Researcher: What surface does this antibody Fv cover?

Modeller: A mostly helical patch, mixing alanines with charged side chains, on Cmr5, a CRISPR type III-B/RAMP module-associated protein from Tistrella. All structures and binding effects here come from computation, not measurement.

Researcher: The target sequence is: MSDLERLRAGAAHQAVMEIRAMTSARAYRQRIRSLPAEIVINGLGQALAMLVRDGASDRLEDAAAARTLMEHLQAWLCRGFPASPLAARKGPLVERITTCSDATYVWAGVEAQAYLRWLKKFAEAYLADADDGGRRG

The starting Fv, numbered sequentially along each chain, is: VH: EVQLVESGAEVKKPGSSVKVSCKASGGTFRYSAISWVRQAPGQGLEWMGRINVGNVIIRYAQKFQGRVTITADESTSTAYMELSSLRSEDTAVYYCARILNLKSAAALAYWGQGTTVTVSS VL: QSALTQPASVSGSLGQSVTISCTGTSSDIGNRNPVSWYQQHPGKAPNLMIYDTNRASGVSNRFSGSKSGNTASLTISGLQAEDEADYYCSSLGIDNYFVFGGGTKLTVL

In silico complex, binder last:
């Protein structure tokens, strides 16, 4: 496993362990399952805008999960990724990607997918006990 | 064993800023989260914010949003808290505290000795 | 952020038991939100006593934590003079924000 892939995995592990004991953990696990496809279908910018809208929902657990997932992406893409192309910009991730170069936008989409693979893996592994009550054991 | 050592006491004028350091030893700094908690004289504990070192997720309490900046430097195993636009009400003891471990991240198991910050004219 | 409610003070006699309550909302304490308890003697940093329902390392088995619905409880049995201190509960709120209770002063009579 490359040094970058190790950093990516480590950051994702810490992010998932943070939410593990929270009531929004189930909603987070569900939300992260669809986000990679939404990015492919709608593009990064629109997928992130929808995540922002979800964070304003009156369904408290769904809203909190969306806000948490946005912060997990924002923290990695803007601060955690070594020498991030987005680090020098200010404001939330959604604003940064709407004002960045085309090259940076493409990178952000690719890196978001790479990070989401780890978040999804750890969410499946560690958030199963916080599952929607669909646990039948 | 995990140990947190904070920087020394500060006396500040209103309107200025203060930056408190918290040097960690023991354990793995990257896999930790450092919270900052203050306590005004005769008052209770007040959480100010937290940084998760490895993924650089930062949370600020709403009361301090816009005035507080929390950072960490992995090369020196040191967390920092900077509070700006100081007022007399910011006179307090400032603690750094580290989570027990990733599985028990809600538990603040290791505490610095506290840094007294006095804001006076 | 939500505040956790604790009684301002409780008292008990040497050798007796006392229980300190900590009440929040379902988003603060409810199902799966862990609650921690801290003891603070005057002039000292807080000391973790209980996390969720587990004792921290070195903490006497006279201390136990429990949770029911939106209320967590710290029970101290066999009260000793050294137990006289301030006690704080904490939890993580729905957006992963820490909240502390207002604190409870325990007086040992």
């Amino acid at each position: 496993m490359s040094d970058l892939e190790r950093l990516r995995a480590g950051a994702a592990h810490q992010a998932v362990m943070e939410i593990r004991a929270m009531t929004s953990a189930r909603a987070y696990r569900q939300r992260i399952r669809s986000l990679p496809a939404e990015i492919v279908i709608n593009g990064l910018g629109q997928a992130l805008a929808m995540l922002v809208r979800d964070g304003a929902s009156d369904r408290l657990e769904d809203a909190a999960a969306a806000r948490t997932l946005m912060e997990h992406l924002q923290a990695w893409l803007c601060r955690g990724f070594p020498a991030s192309p987005l680090a020098a910009r200010k404001g939330p991730l959604v604003e940064r990607i709407t004002t960045c170069s085309d090259a940076t936008y493409v990178w952000a989409g690719v890196e978001a997918q790479a990070y989401l693979r780890w978040l999804k893996k750890f969410a499946e592994a560690y958030l199963a006990d916080a599952d929607d009550g669909g646990r039948r054991g | 064993e995990v140990q947190l050592v904070e920087s020394g006491a500060e006396v500040k004028k209103p309107g200025s800023s203060v930056k408190v350091s918290c040097k960690a030893s023991g354990g793995t700094f990257r896999y930790s989260a450092i919270s900052w908690v203050r306590q005004a004289p005769g008052q209770g504990l007040e959480w100010m914010g937290r940084i998760n070192v490895g993924n650089v997720i930062i949370r600020y309490a709403q009361k301090f949003q816009g005035r507080v900046t929390i950072t960490a430097d992995e090369s020196t195993s040191t967390a920092y808290m900077e509070l700006s636009s100081l007022r007399s009400e910011d006179t307090a003891v400032y603690y750094c505290a580290r989570i027990l471990n990733l599985k028990s991240a809600a538990a603040l198991a290791y505490w610095g000795q506290g840094t007294t910050v006095t804001v006076s004219s | 952020q939500s505040a956790l409610t604790q009684p301002a003070s409780v008292s008990g006699s040497l050798g007796q038991s006392v229980t300190i309550s900590c009440t929040g909302t379902s988003s603060d304490i409810g199902n799966r939100n862990p609650v921690s308890w801290y003891q603070q003697h005057p002039g000292k940093a807080p000391n973790l006593m209980i996390y969720d329902t587990n004792r921290a390392s070195g903490v006497s088995n006279r201390f136990s934590g429990s949770k029911s619905g939106n209320t967590a409880s710290l029970t101290i049995s066999g009260l000793q003079a050294e137990d006289e201190a301030d006690y704080y509960c904490s939890s993580l709120g729905i957006d992963n924000y820490f909240v502390f209770g207002g604190g409870t002063k325990l007086t040992v009579l």

The first round makes heavy-chain V56F and light-chain D28N. V56 rests against target R79 and hydrogen-bonds to it through the backbone, while D28 has no lasting contact. Is the pair a predicted upgrade?

Modeller: Yes, an upgrade, and it becomes the parent sequence, the base for further substitutions. F56 keeps the backbone bond and reaches target A11, A75, W76 and G80, although heavy-chain G54 and N55 lose their backbone bonds to target Q14. The ring plausibly fills a hydrophobic hollow, but neither substitution is tested alone.

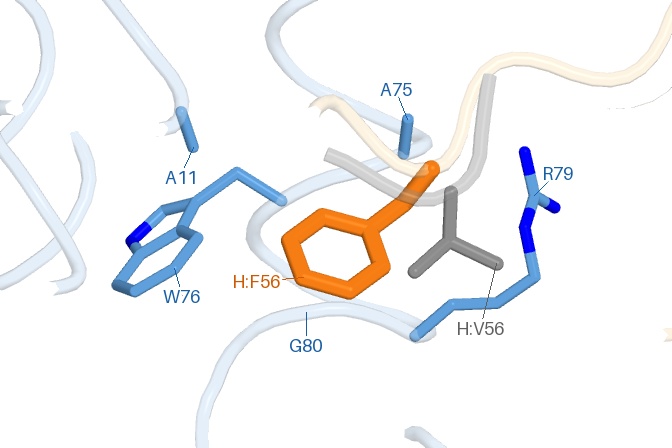
Heavy-chain V56F beside target A11, A75, W76, R79 and G80, with the old side chain gray, the new orange and the target's residues blue. These views use one predicted model apiece and draw its polar contacts as dashes; only those that persist from model to model count as bonds in the text.

Researcher: Heavy-chain R30 only grazes target L7 and Q14. Is the Fv predicted to bind better with R30S?

Modeller: No, far worse, and no reliable pose emerges. Such faint contacts don't explain the loss.

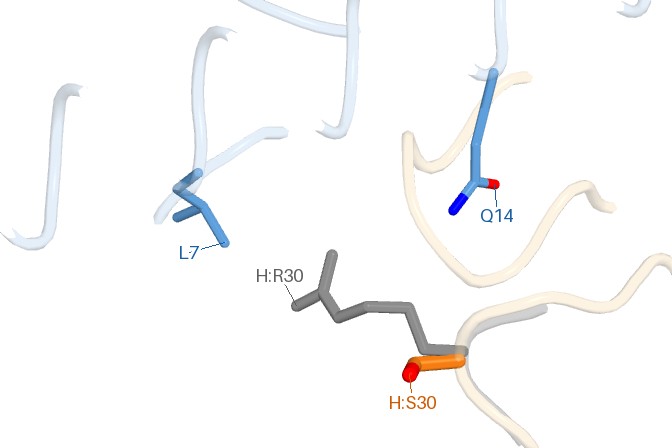
Heavy-chain R30S with target L7 and Q14.

Researcher: Heavy-chain R59 forms a salt bridge with target E18. Does R59N make the modelled Fv less effective at binding?

Modeller: Yes, far less effective, and its placement is uncertain. Removing a positive charge near an acidic part of the target may be the cause.

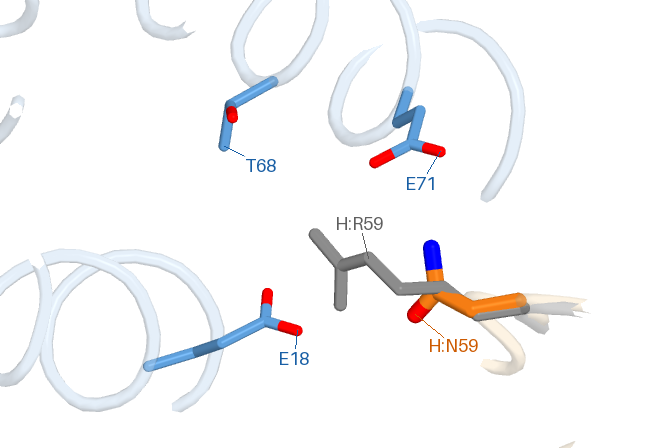
Heavy-chain R59N laid onto the earlier pose, with target E18, T68 and E71.

Researcher: Heavy-chain N55 lies against target A11, Q14 and A15, and light-chain D95 makes a salt bridge with target R67. Do N55K and D95E bring stronger predicted binding than the parent sequence?

Modeller: No, binding weakens sharply, with no dependable pose. Lysine may crowd the helix, or the longer glutamate may misalign the bridge.

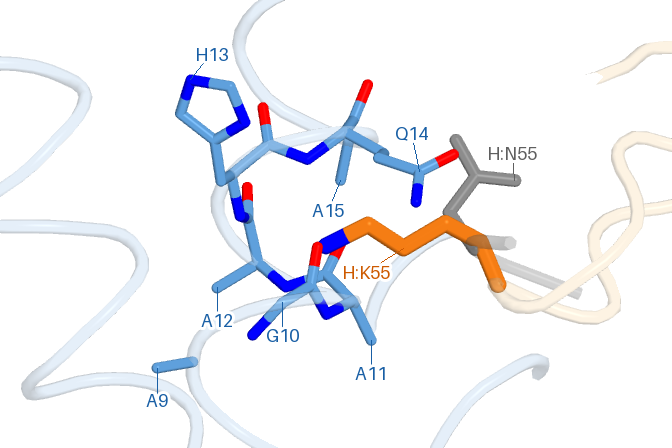
Heavy-chain N55K laid onto the earlier pose, with target A9 through A15.

Researcher: The next round combines heavy-chain R30S and L102H with light-chain D95F. R30 brushes target L7 and Q14, L102 meets target Q14, and D95 pairs with target R67. What is the expected outcome?

Modeller: Likely much impaired relative to the parent sequence, and the Fv cannot be placed with confidence. Phenylalanine cannot keep the salt bridge, but R30S alone already does great harm, so the other two can't be judged.

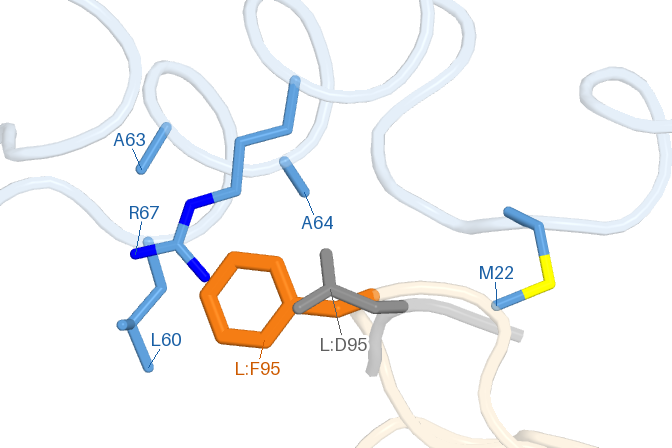
Light-chain D95F with target M22, L60, A63, A64 and R67.

Researcher: Back to heavy-chain N55, against target A11, Q14 and A15. Is N55S an upgrade?

Modeller: Yes, a large predicted upgrade, and it joins the parent sequence. S55 still meets target Q14 and A15. Heavy-chain I57 trades target A75 for A15 and E18, and light-chain I94 picks up target A64. A smaller side chain probably lets the loop settle closer to the helix, which also fits the lysine result.

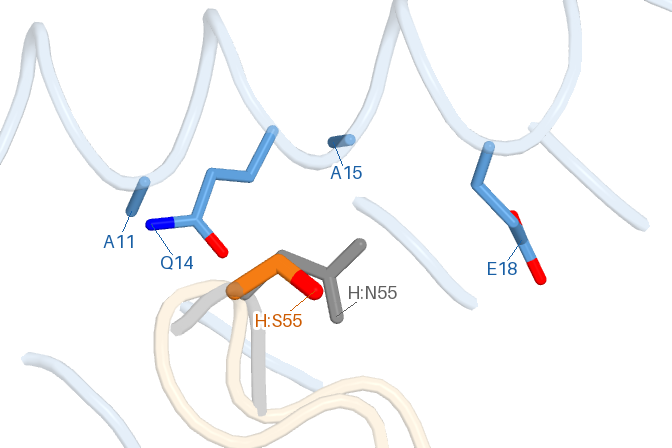
Heavy-chain N55S with target A11, Q14, A15 and E18.

Researcher: Heavy-chain I58 leans on target R79 and makes a backbone hydrogen bond to target E71. Is modelled binding better with I58H?

Modeller: No, far worse. H58 keeps both interactions, so the contacts leave the drop unexplained.

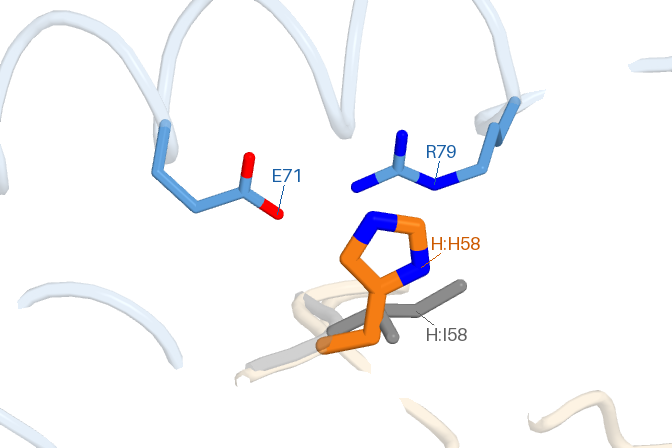
Heavy-chain I58H with target E71 and R79.

Researcher: Now heavy-chain A33I and I57T, with light-chain I94S. A33 has no stable contact, I57 touches target A15, E18, E71 and H72, and I94 touches target L60 and A64. Do these render the Fv less effective?

Modeller: No, it is predicted to bind more effectively, and all three enter the parent sequence. I33 reaches target E18, T57 sits against target E71, H72 and A75, and S94 makes a backbone hydrogen bond to target S24. Heavy-chain N52 gains hydrogen bonds to target Q14 and E18, and light-chain N31 to target E61.

Meanwhile, heavy-chain Y31 leaves target Q14, and heavy-chain R59 loses its salt bridge, so that bridge seems dispensable here. The new polar contacts may outweigh these losses, but no single substitution can take the credit.

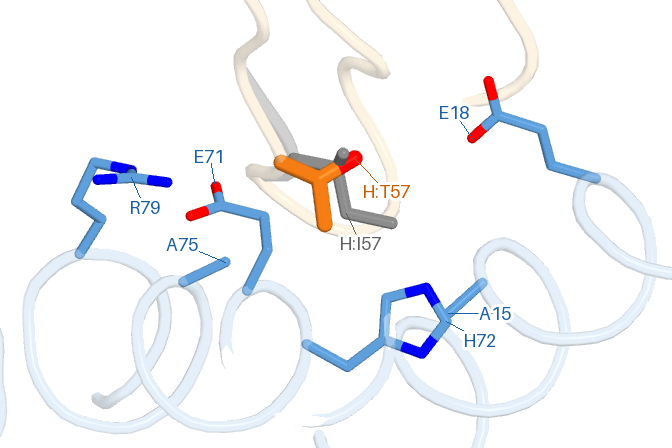
Heavy-chain I57T with target A15, E18, E71, H72, A75 and R79.

Researcher: Heavy-chain I33 contacts target E18, light-chain N33 skims target T23, and light-chain S94 bonds to target S24. Do I33Y, N33L and S94R bring stronger binding?

Modeller: No, computed binding weakens greatly. Y33 hydrogen-bonds to the backbone of target E18, L33 rests on target T23, and R94 meets target L60 and A64 and forms a salt bridge with E61. However, heavy-chain N52 loses its bonds to target Q14 and E18. Perhaps the added bulk disturbs polar contacts worth more than the new ones.

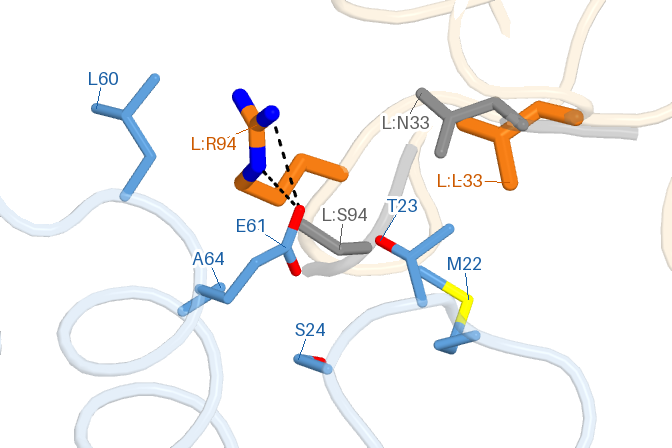
Light-chain S94R and N33L with target M22, T23, S24, L60, E61 and A64.

Researcher: Heavy-chain R30 now makes a backbone hydrogen bond to target Q14, while light-chain Y97 has no persistent contact. What is expected from R30G with Y97L?

Modeller: Binding is likely comparable, so the parent sequence stays. G30 only grazes target Q14, and L97 remains unengaged. The backbone bond appears to contribute little.

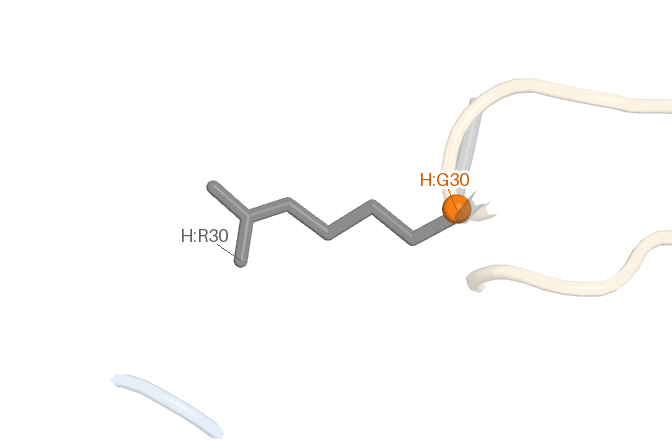
Heavy-chain R30G, with no target residue near enough to draw.

Researcher: Is heavy-chain R30G alone, at that same contact with target Q14, an upgrade?

Modeller: No, more of a predicted sidegrade, and it isn't kept. G30 again skims target Q14, heavy-chain N52 loses its bond to that residue, and light-chain N31 gains contact with target L60. Arginine seems unnecessary here, so serine's earlier harm may reflect serine itself or the different parent sequence.

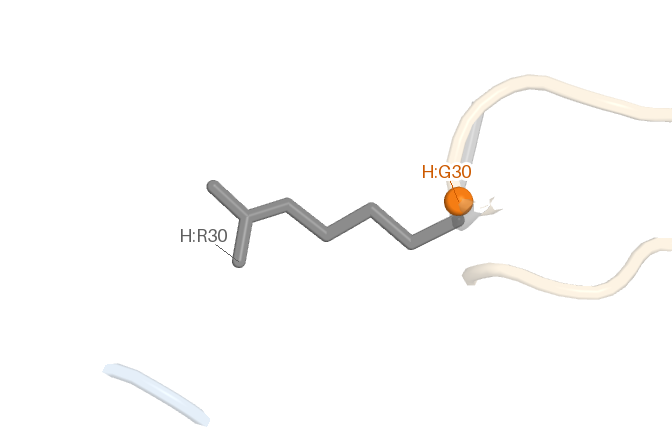
Heavy-chain R30G, with no target residue within drawing range.

Researcher: Light-chain P34 lightly touches target A21. Does the Fv bind better with P34A?

Modeller: No, about the same in the predictions, so proline stays. A34 makes no steady contact, suggesting that the touch matters little.

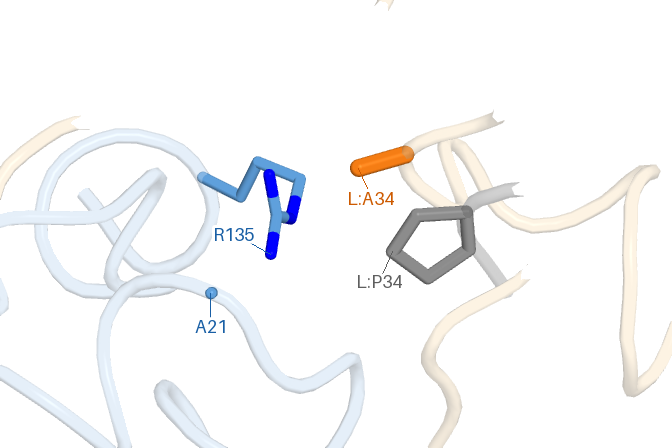
Light-chain P34A with target A21 and R135.

Researcher: Heavy-chain T57 sits against target E71, H72 and A75, and heavy-chain L102 against target Q14 and M17. Do T57L and L102F make binding less effective?

Modeller: Yes, less effective as modelled. L57 loses target A75, while F102 adds target E18 and heavy-chain Y31 regains target Q14. Hydrogen bonds disappear between heavy-chain N52 and target Q14, and between heavy-chain I58 and target E71. Either larger side chain might push those partners apart.

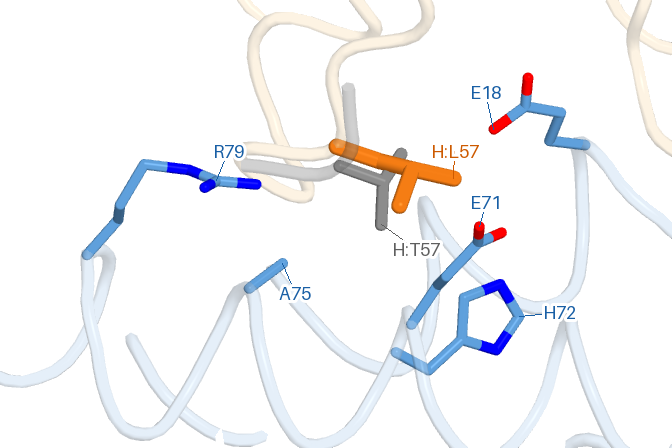
Heavy-chain T57L with target E18, E71, H72, A75 and R79.

Researcher: Heavy-chain F56 covers target A11, A75, W76 and G80 and bonds to R79. Light-chain N31 and D95 pair with target E61 and R67, respectively. Do F56G, N31L and D95N bring stronger binding?

Modeller: No, predicted binding weakens greatly, and the pose shifts. G56 and N95 hold no lasting contacts, L31 meets target R26, and heavy-chain T57 and I58 lose packing. Removing the ring and the salt bridge are both plausible causes, though they can't be separated.

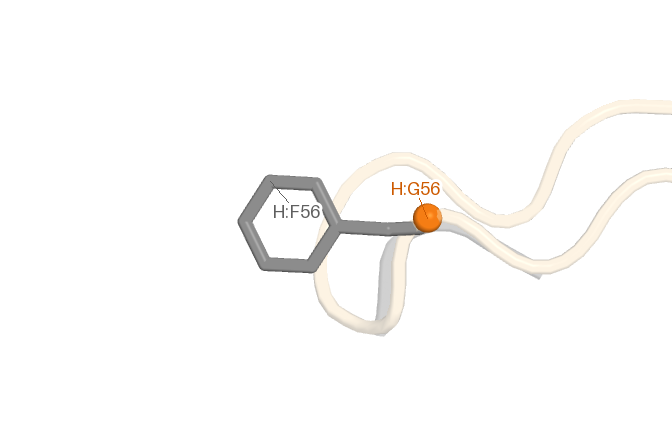
Heavy-chain F56G with the old binder laid onto the new pose and no target residue near enough to draw.

Researcher: Which design comes out best?

Modeller: The one carrying heavy-chain A33I, N55S, V56F and I57T with light-chain D28N and I94S. It is predicted to bind far better than the start, with a confidently modelled interface.

Its sequence is: VH: EVQLVESGAEVKKPGSSVKVSCKASGGTFRYSIISWVRQAPGQGLEWMGRINVGSFTIRYAQKFQGRVTITADESTSTAYMELSSLRSEDTAVYYCARILNLKSAAALAYWGQGTTVTVSS VL: QSALTQPASVSGSLGQSVTISCTGTSSNIGNRNPVSWYQQHPGKAPNLMIYDTNRASGVSNRFSGSKSGNTASLTISGLQAEDEADYYCSSLGSDNYFVFGGGTKLTVL

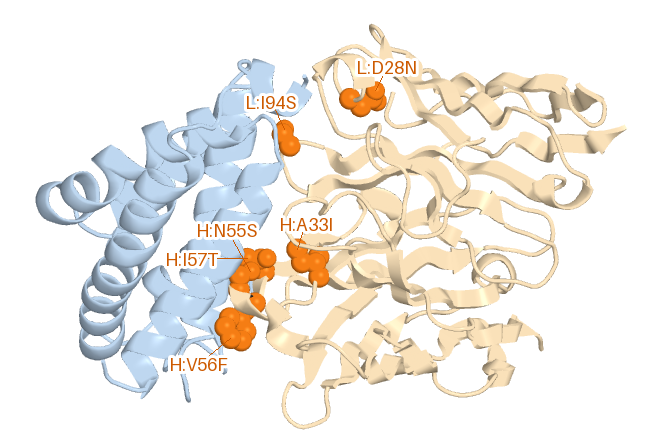
The final complex, with the target pale blue, the binder pale orange and side chains that differ from the start as orange spheres.

Researcher: What does this target want from a binder?

Modeller: The predictions favor an interface centred on the second heavy-chain binding loop: small serine at 55, an aromatic ring at 56, compact threonine at 57 and isoleucine at 58. Only the preferences at 55 and 58 rest on isolated substitutions.

They also favor polar partners nearby: heavy-chain R50 and N52 and light-chain N96 around target E18, light-chain N31 and S94 at target E61 and S24, and acidic light-chain D95 facing target R67. Aliphatic heavy-chain I33 and L102 cover target E18, Q14 and M17.

They disfavor heavy-chain R30S, I58H and R59N in the backgrounds tried, along with combinations that strip away the ring and salt bridge or add bulk at the expense of hydrogen bonds.